# Designing a nanobody against a DUF1905 domain

How can a binder cover exposed aromatic rings while satisfying the polar groups beside them? That is the problem posed by this site on a bacterial DUF1905 domain-containing protein, where tryptophans and phenylalanines lie near serines, lysines and strand backbone. The structures and outcomes here are all computed predictions, with no affinity measurements behind them.

Target: MQTSSSHEAHSFGFTGEVWRWESEKASWFFVTLPIETAEQIRFFFPLRRGFGSIPVQVQIGSSCWKTSIFPDKKSGSFILPLKAPVRTKEGFGEGDDISVEVTVSP

Starting nanobody: EVQLVESGGGLVQTGDSLRLSCAASGSTFGIELMAWFRQAPGKQRELVARVFGEGLTSYADFAKVRFTISRDTAKQTVYLQMSSLRPEDTAVYYCAVHKDGRDYWGQGTQVTVSS

The two are predicted to dock like this:
């Protein structure tokens, strides 16, 4: 943990239900951030150019890793991909509720 | 680490179809998201369509009826099939990818639609 970390970094905690999307070749797992959490993120980290994706650090249980959250038009929020090693280690899958902390840095 | 090369742009007439291609090379393992953006003269760059993984797609409102994004993961290539082209579709079209928290951009390909 950096002792001089920016006051601009913010952590956002939420619970969400894991959902799955399938292609012909693979399954993808996600959780959708609650709209309130998305609104807070947009307030502190206003509209970004490009993809609109936001780099985050994610904590679920004992797993901590870096990824991005991606704007999702259907929900009006962001989706967070959940990679297989984390799902296996923490023991969750489709339909489970998970507690998630995302940390956003400017 | 990722290089993007767009192709398929050109001058076409209203009502024509055109297929853009973008090949990604270099460190392409783990690309999460590929997309097409466009920038018309005097306007800000805007998302046209994106594909997450192998087929989770999203489109801008102006594109969702007339344009189709697809990805060939084996070739690490993303396509934009454009149909029923209109003069307002005239723009430079940019390929983009997201990998490991970073965005990579191509140089762009010009699409010009004459009346």
């Amino acid at each position: 943990m950096q002792t001089s970390s920016s006051h601009e970094a913010h952590s956002f905690g939420f619970t969400g239900e894991v959902w799955r999307w399938e292609s012909e070749k693979a399954s993808w797992f996600f959780v959708t951030l609650p709209i309130e959490t998305a609104e807070q993120i947009r307030f502190f980290f206003p509209l970004r150019r490009g993809f609109g994706s936001i780099p985050v650090q994610v904590q679920i249980g004992s797993s901590c890793w870096k990824t991005s959250i991606f704007p999702d038009k259907k929900s009006g929020s962001f989706i967070l991909p959940l990679k297989a090693p984390v799902r296996t280690k923490e023991g969750f899958g489709e339909g489970d509720d998970i507690s998630v902390e995302v940390t956003v840095s400017p | 680490e990722v290089q993007l090369v767009e192709s398929g742009g050109g001058l076409v007439q209203t009502g024509d179809s055109l297929r853009l291609s973008c090949a990604a090379s270099g460190s392409t393992f783990g690309i999460e998201l590929m997309a097409w953006f466009r920038q018309a003269p005097g306007k800000q760059r805007e998302l046209v369509a994106r594909v997450f993984g192998e087929g989770l797609t999203s489109y801008a409102d102006f594109a969702k009826v007339r344009f189709t994004i697809s990805r060939d993961t084996a070739k690490q290539t993303v396509y934009l099939q454009m149909s029923s082209l209109r003069p307002e579709d005239t723009a430079v079209y940019y390929c983009a990818v997201h990998k490991d928290g970073r965005d990579y951009w191509g140089q762009g390909t010009q699409v010009t639609v004459s009346s």

Numbering is sequential along each chain and follows no antibody scheme. Each step edits the nanobody and is compared with the baseline, the best design so far.

## Step 1: Phe52 to Tyr

Problem: What does adding a hydroxyl to this CDR2 ring do?

Solution: The calculation strongly disfavors it. Phe52 nestles among the target's Trp28, Phe30, Phe70 and Pro81, whereas the tyrosine variant cannot be placed reliably. The hydroxyl may lack room or a polar partner.

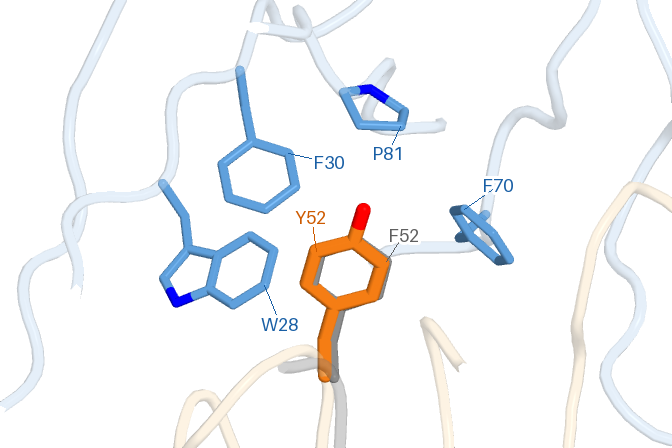
Phe52 to Tyr near Trp28, Phe30, Phe70 and Pro81, with the old side chain gray, the new one orange and target residues blue. Dashes in these pictures mark polar contacts in a single prediction; the text goes by what most predictions agree on, which may be fewer bonds.

## Step 2: Ser58 to Lys

Problem: How does a positive charge fare here in CDR2?

Solution: It comes out behind in the prediction. Ser58 only grazes the target's Lys73, and with lysine the binding arrangement becomes uncertain. Repulsion between the lysines is a plausible cause.

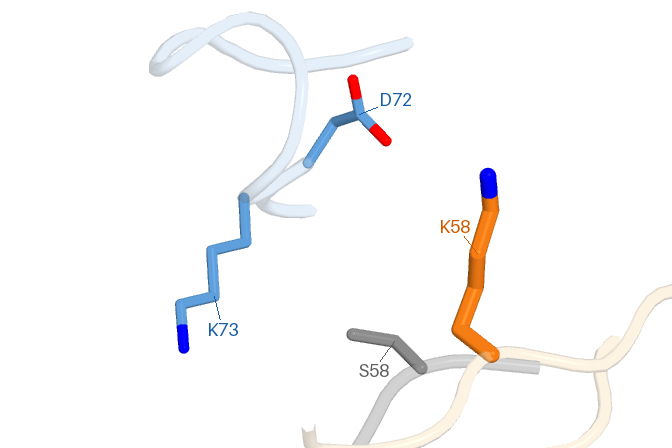
Ser58 to Lys near target Asp72 and Lys73.

## Step 3: Gly101 to Gln

Problem: What follows when this CDR3 glycine gains a polar side chain?

Solution: The edit is predicted to be highly beneficial and joins the baseline. Glycine merely brushes the target's Pro55 and Ser68. Glutamine lies against Pro55 and Thr67 and hydrogen-bonds to the backbone of Val56 and Thr67, so its amide appears well matched to these strands.

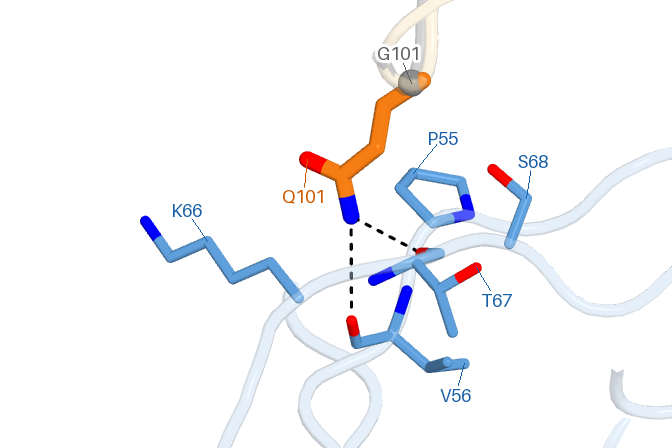
Gly101 to Gln near target Pro55, Val56 and Thr67.

## Step 4: Gly53 to Arg, Tyr59 to Gln, Ala96 to Lys

Problem: How do these edits across CDR2 and CDR3 fare?

Solution: They fall far behind in the prediction, leaving no dependable complex. In the baseline, Gly53 skims target Trp28, the Tyr59 backbone hydrogen-bonds to Lys73, and Ala96 touches Phe51. Long, charged replacements may crowd those rings, but no edit is isolated.

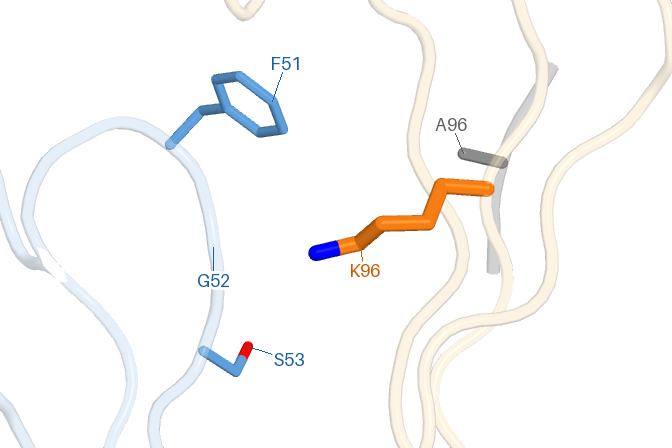
Ala96 to Lys near target Phe51 and Ser53.

## Step 5: Glu32 to Leu, Leu56 to Phe, Thr57 to Ala

Problem: What comes of making CDR1 and CDR2 more hydrophobic?

Solution: The calculation favors the set, and all three edits enter the baseline. Position 32 adds target Trp28 to its Phe70 contact, and position 56 adds Trp19 to Trp21 and Phe30. Position 57 makes no lasting contact either way. The binder's Phe52 trades Pro81 for Ile79, and its His98 loses a hydrogen bond to Ser53. Broader aromatic coverage probably explains the shared gain.

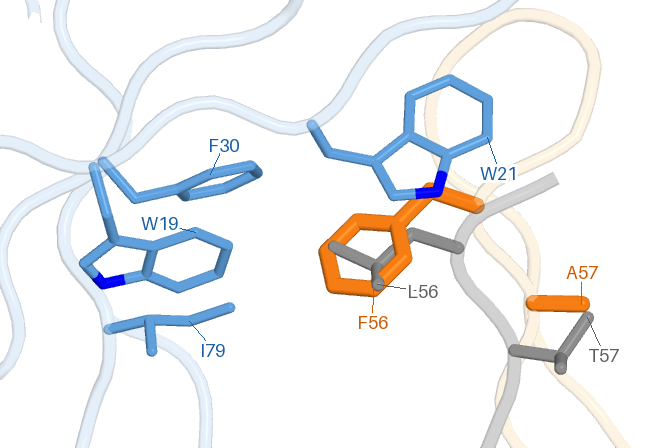
Leu56 to Phe and Thr57 to Ala, with target Trp19, Trp21 and Phe30.

## Step 6: Phe56 to Tyr, Tyr59 to Lys, Gln101 to Lys

Problem: What do a hydroxyl and two lysines bring to CDR2 and CDR3?

Solution: They are predicted to be severely deleterious. Tyr56 loses target Phe30, while position 59 still only grazes Lys73. Lys101 gives up glutamine's hydrogen bonds and brings its charge close to the target's Lys66, a likely contributor.

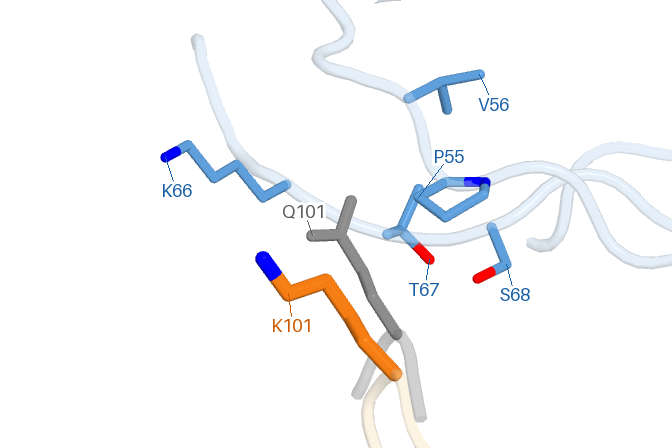
Gln101 to Lys near target Val56, Lys66 and Thr67.

## Step 7: Phe52 to Gly, Gly55 to Ser, Phe56 to Tyr

Problem: How does this remodelled CDR2 compare?

Solution: It is heavily disfavored by the calculation and has no reliable placement. Gly52 removes a ring that meets target Trp28, Phe30, Phe70 and Ile79, plausibly leaving a cavity. The edits at 55 and 56, both near Trp21, may also contribute.

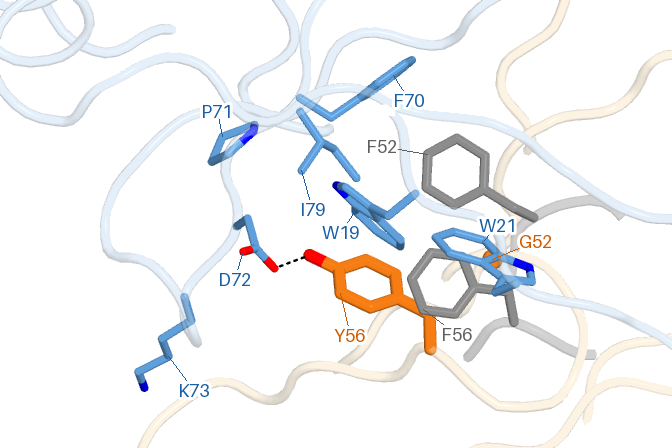
Phe56 to Tyr and Phe52 to Gly, with target Trp19, Trp21, Phe70 and Ile79.

## Step 8: Phe52 to Trp, Phe56 to Leu, Gln101 to Leu

Problem: What happens with a larger ring and two leucines?

Solution: The prediction puts this design far behind. Trp52 keeps the old contacts and adds target Pro81, but Leu56 loses Trp19. Leu101 touches Thr67 and Ser68 without glutamine's hydrogen bonds, and the binder's His98 no longer rests against Ser68. These losses may outweigh any gain from tryptophan.

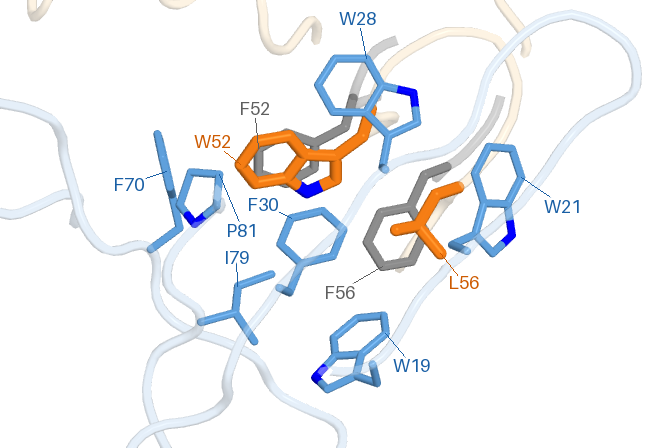
Phe52 to Trp and Phe56 to Leu, with target Trp19, Trp28, Phe30 and Pro81.

## Step 9: Leu33 to Trp, Ala96 to Lys, Asp100 to Thr

Problem: How do these CDR1 and CDR3 edits fare together?

Solution: The calculation disfavors them sharply, and the complex becomes uncertain. Leu33 and Ala96 both touch target Phe51, so larger replacements may crowd it. Asp100 has no persistent contact to lose.

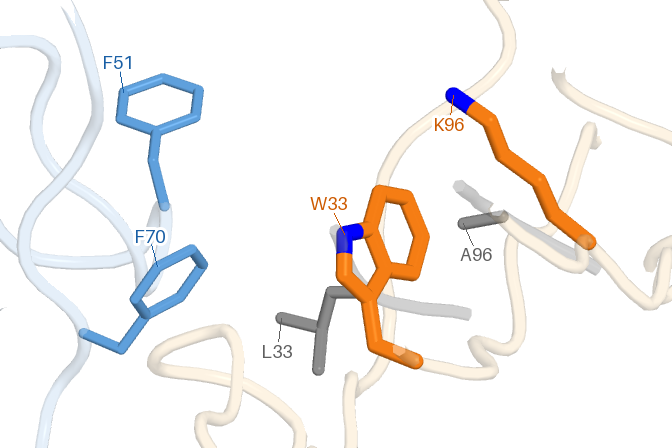
Leu33 to Trp and Ala96 to Lys near target Phe51 and Phe70.

## Step 10: Leu33 to Ala

Problem: What does shortening this CDR1 side chain do?

Solution: It is predicted to be neutral and is not carried forward. Alanine keeps target Phe51 but loses Phe70, and the binder's Phe52 loses Ile79. In apparent compensation, the binder's Arg50 reaches Phe51 and His98 regains its hydrogen bond to Ser53.

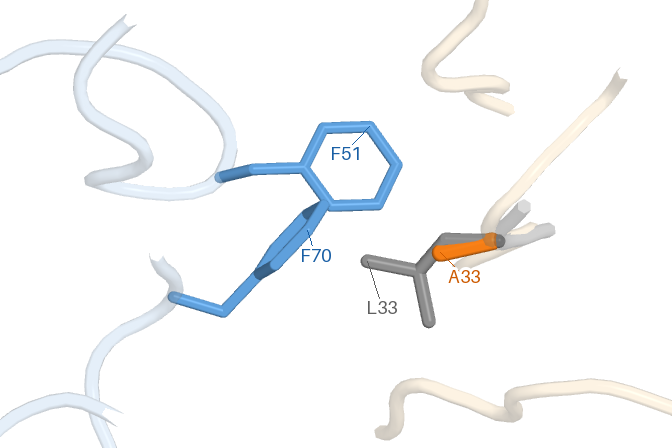
Leu33 to Ala near target Phe51 and Phe70.

## Step 11: Phe52 to Ile

Problem: How does a branched side chain compare with this CDR2 ring?

Solution: Isoleucine comes out far behind in the prediction. It retains target Phe30 but loses Trp28, Phe70 and Ile79, suggesting a poor fit in these surroundings.

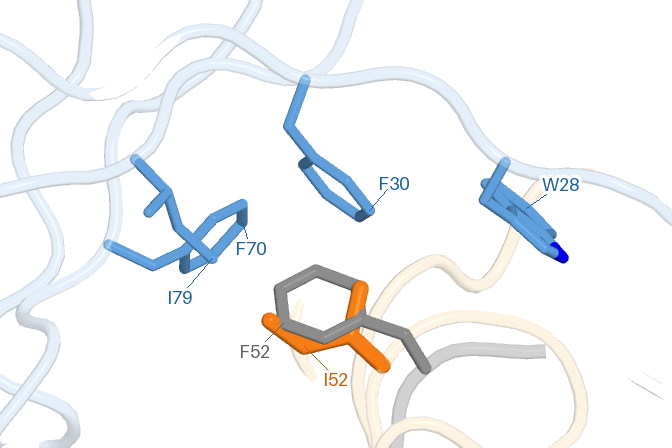
Phe52 to Ile near target Trp28, Phe30, Phe70 and Ile79.

## Step 12: Asp103 to Glu

Problem: What is the effect of lengthening this CDR3 acid?

Solution: The calculation rates it about even, so Asp103 stays. Glutamate keeps target Phe51, adds Gly50 and hydrogen-bonds to the Phe51 backbone. The binder's His98 loses its packing against Ser68, perhaps offsetting the gain.

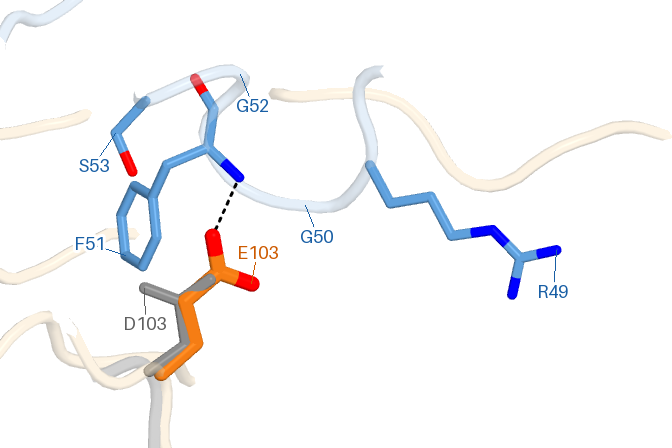
Asp103 to Glu near target Arg49, Gly50 and Phe51.

## Step 13: Phe52 to Met

Problem: How does a flexible hydrophobic chain fare here?

Solution: Methionine is predicted to be deleterious, though less so than isoleucine. It holds target Phe30 and Phe70 but loses Trp28 and Ile79. Keeping Phe70 may explain the milder penalty.

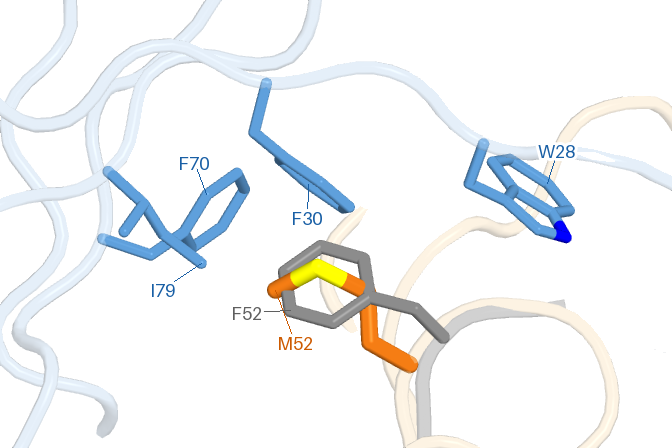
Phe52 to Met near target Trp28, Phe30, Phe70 and Ile79.

## Step 14: Leu32 to Glu, Phe56 to Leu, Gln101 to Gly

Problem: What follows from restoring a starting residue in each CDR?

Solution: The reversal is strongly disfavored by the calculation. Glu32 leaves target Trp28 and Phe70, Leu56 loses Trp19, and Gly101 cannot make glutamine's hydrogen bonds. Ala57 remains, so it cannot sustain the earlier gains alone.

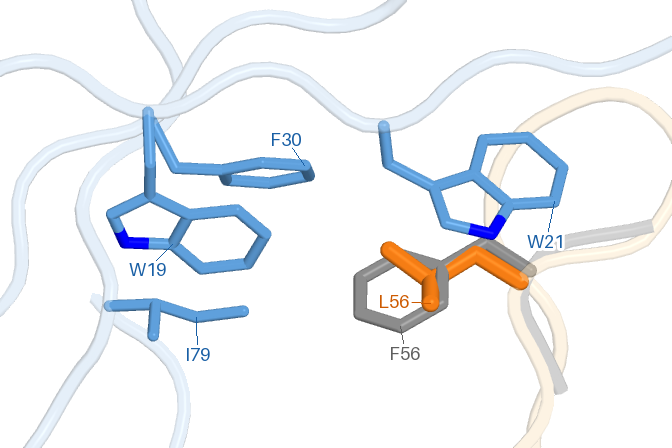
Phe56 to Leu near target Trp19, Trp21 and Phe30.

## Step 15: His98 to Leu, Asp100 to Tyr, Gln101 to Tyr

Problem: How does a more hydrophobic CDR3 compare?

Solution: It trails far behind in the prediction, with no trustworthy binding arrangement. His98 touches target Phe51 and Phe70 while hydrogen-bonding to Ser68, a bond leucine's side chain cannot make. Losing the Gln101 amide probably adds to the cost.

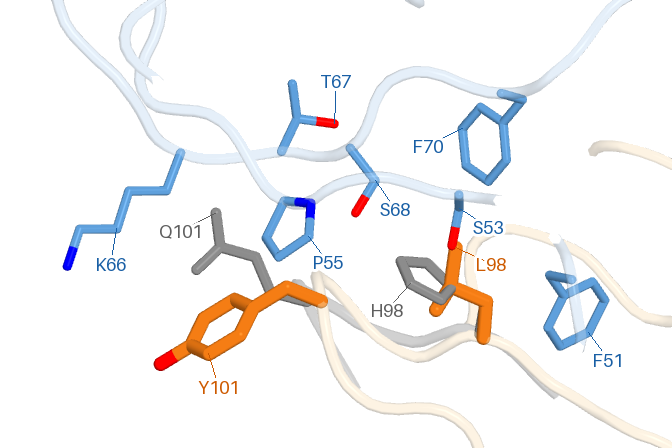
His98 to Leu and Gln101 to Tyr, with target Phe51, Thr67, Ser68 and Phe70.

## Step 16: Phe56 to Met, Tyr59 to Ala, Asp100 to Tyr

Problem: What happens when CDR2 loses two rings and CDR3 gains one?

Solution: The combination is predicted to be deleterious. Met56 keeps target Trp19, Trp21 and Phe30, Ala59 loses a faint contact with Lys73, and the Tyr100 backbone gains a hydrogen bond to Ser68. These contacts do not clearly explain the decline.

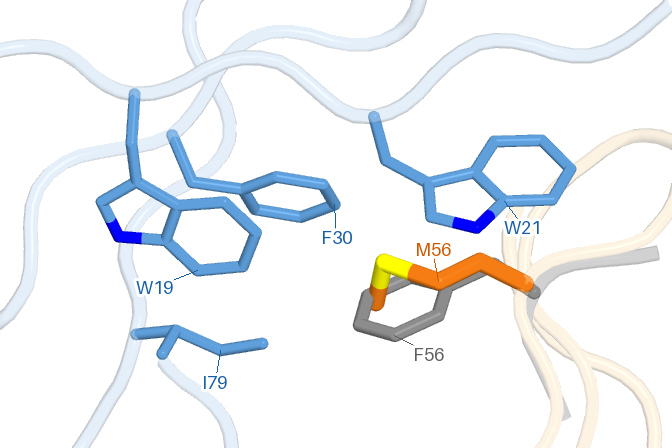
Phe56 to Met near target Trp19, Trp21 and Phe30.

## Step 17: Asp103 to Leu

Problem: What does removing this CDR3 charge do?

Solution: The calculation disfavors it by a wide margin. Leucine still touches target Phe51, but the binder's Ala96 loses that ring, His98 loses packing against Ser68, and Phe52 loses Ile79. Since glutamate is tolerated, an acid here may help position the loop.

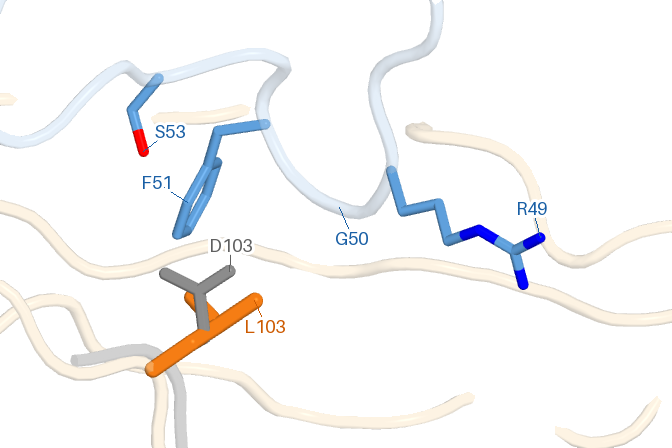
Asp103 to Leu near target Arg49, Gly50 and Phe51.

## Step 18: Phe29 to Ser, Leu33 to Ala, Phe52 to Ile

Problem: How do these smaller side chains in CDR1 and CDR2 fare together?

Solution: They come out ahead in the prediction and form the new baseline. Ala33 keeps target Phe51 and Phe70, while Ile52 meets Trp28, Phe30 and Phe70, giving up only Ile79. The binder's Arg50 now lies against Phe51 and Phe70, and its Glu54 reaches Ala26. Neither Ala33 nor Ile52 helps alone, which suggests cooperative repacking. Position 29 makes no lasting contact before or after, and its contribution is unresolved.

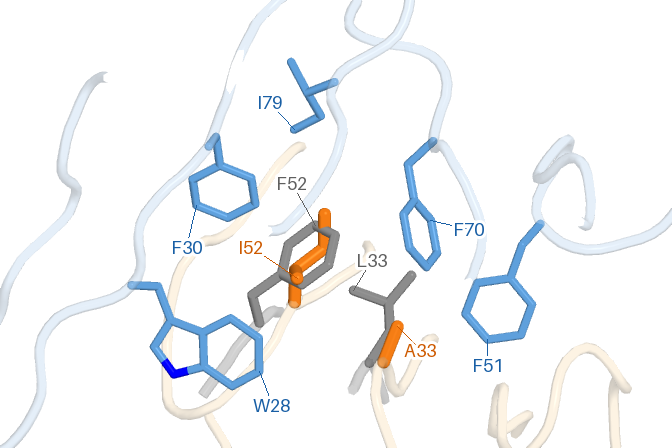
Phe52 to Ile and Leu33 to Ala, with target Trp28, Phe30, Phe51 and Phe70.

## Step 19: Ala33 to Leu

Problem: What does restoring leucine to CDR1 do now?

Solution: It is predicted to be strongly deleterious, so Ala33 stays. Leucine touches the same target rings, Phe51 and Phe70, but the binder's Arg50 loses both and Ile52 loses Phe70. Alanine apparently leaves room for these residues to settle. A swap that is neutral alongside Phe52 thus matters greatly in this background.

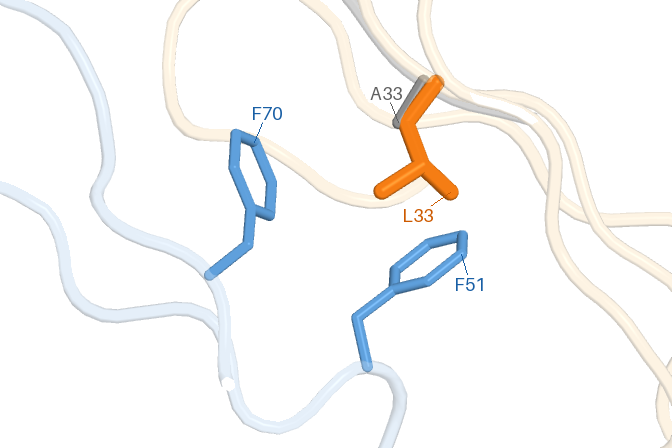
Ala33 to Leu near target Phe51 and Phe70.

## The final design

The best design comes from step 18 and carries Ser29, Leu32, Ala33, Ile52, Phe56, Ala57 and Gln101. It is predicted to be far ahead of the start, with a confidently modelled interface.

Final nanobody: EVQLVESGGGLVQTGDSLRLSCAASGSTSGILAMAWFRQAPGKQRELVARVIGEGFASYADFAKVRFTISRDTAKQTVYLQMSSLRPEDTAVYYCAVHKDQRDYWGQGTQVTVSS

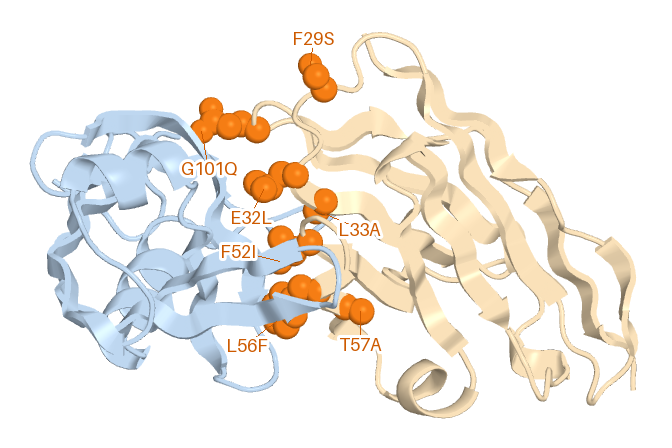
The whole final complex, with the target pale blue, the binder pale orange and side chains that differ from the start as orange spheres.

## What this target wants from a binder

The predictions favor hydrophobic side chains fitted to the target's aromatic surface. The binder's Leu32 and Ile52 cover Trp28 and Phe70, while Phe56 spans Trp19, Trp21, Phe30 and Ile79. Position 52 depends on its surroundings: phenylalanine does best among those tried alongside Leu33, while isoleucine is favored in the design with Ala33 and Ser29. Target Phe51 is met by small residues at binder positions 33, 35 and 96, together with Arg50 and His98.

Along the polar strands, the predictions favor Gln101 for the target backbone at Val56 and Thr67, with His98 retained to hydrogen-bond to Ser53 and Ser68. Position 103 prefers an acid to leucine, and the framework's Asp61, never varied, forms a salt bridge with target Lys73.

The calculations argue against tyrosine at 52, lysine near the target's Lys73 or Lys66, and bulky residues crowding Phe51, although the Lys66 and crowding warnings rest largely on combined edits.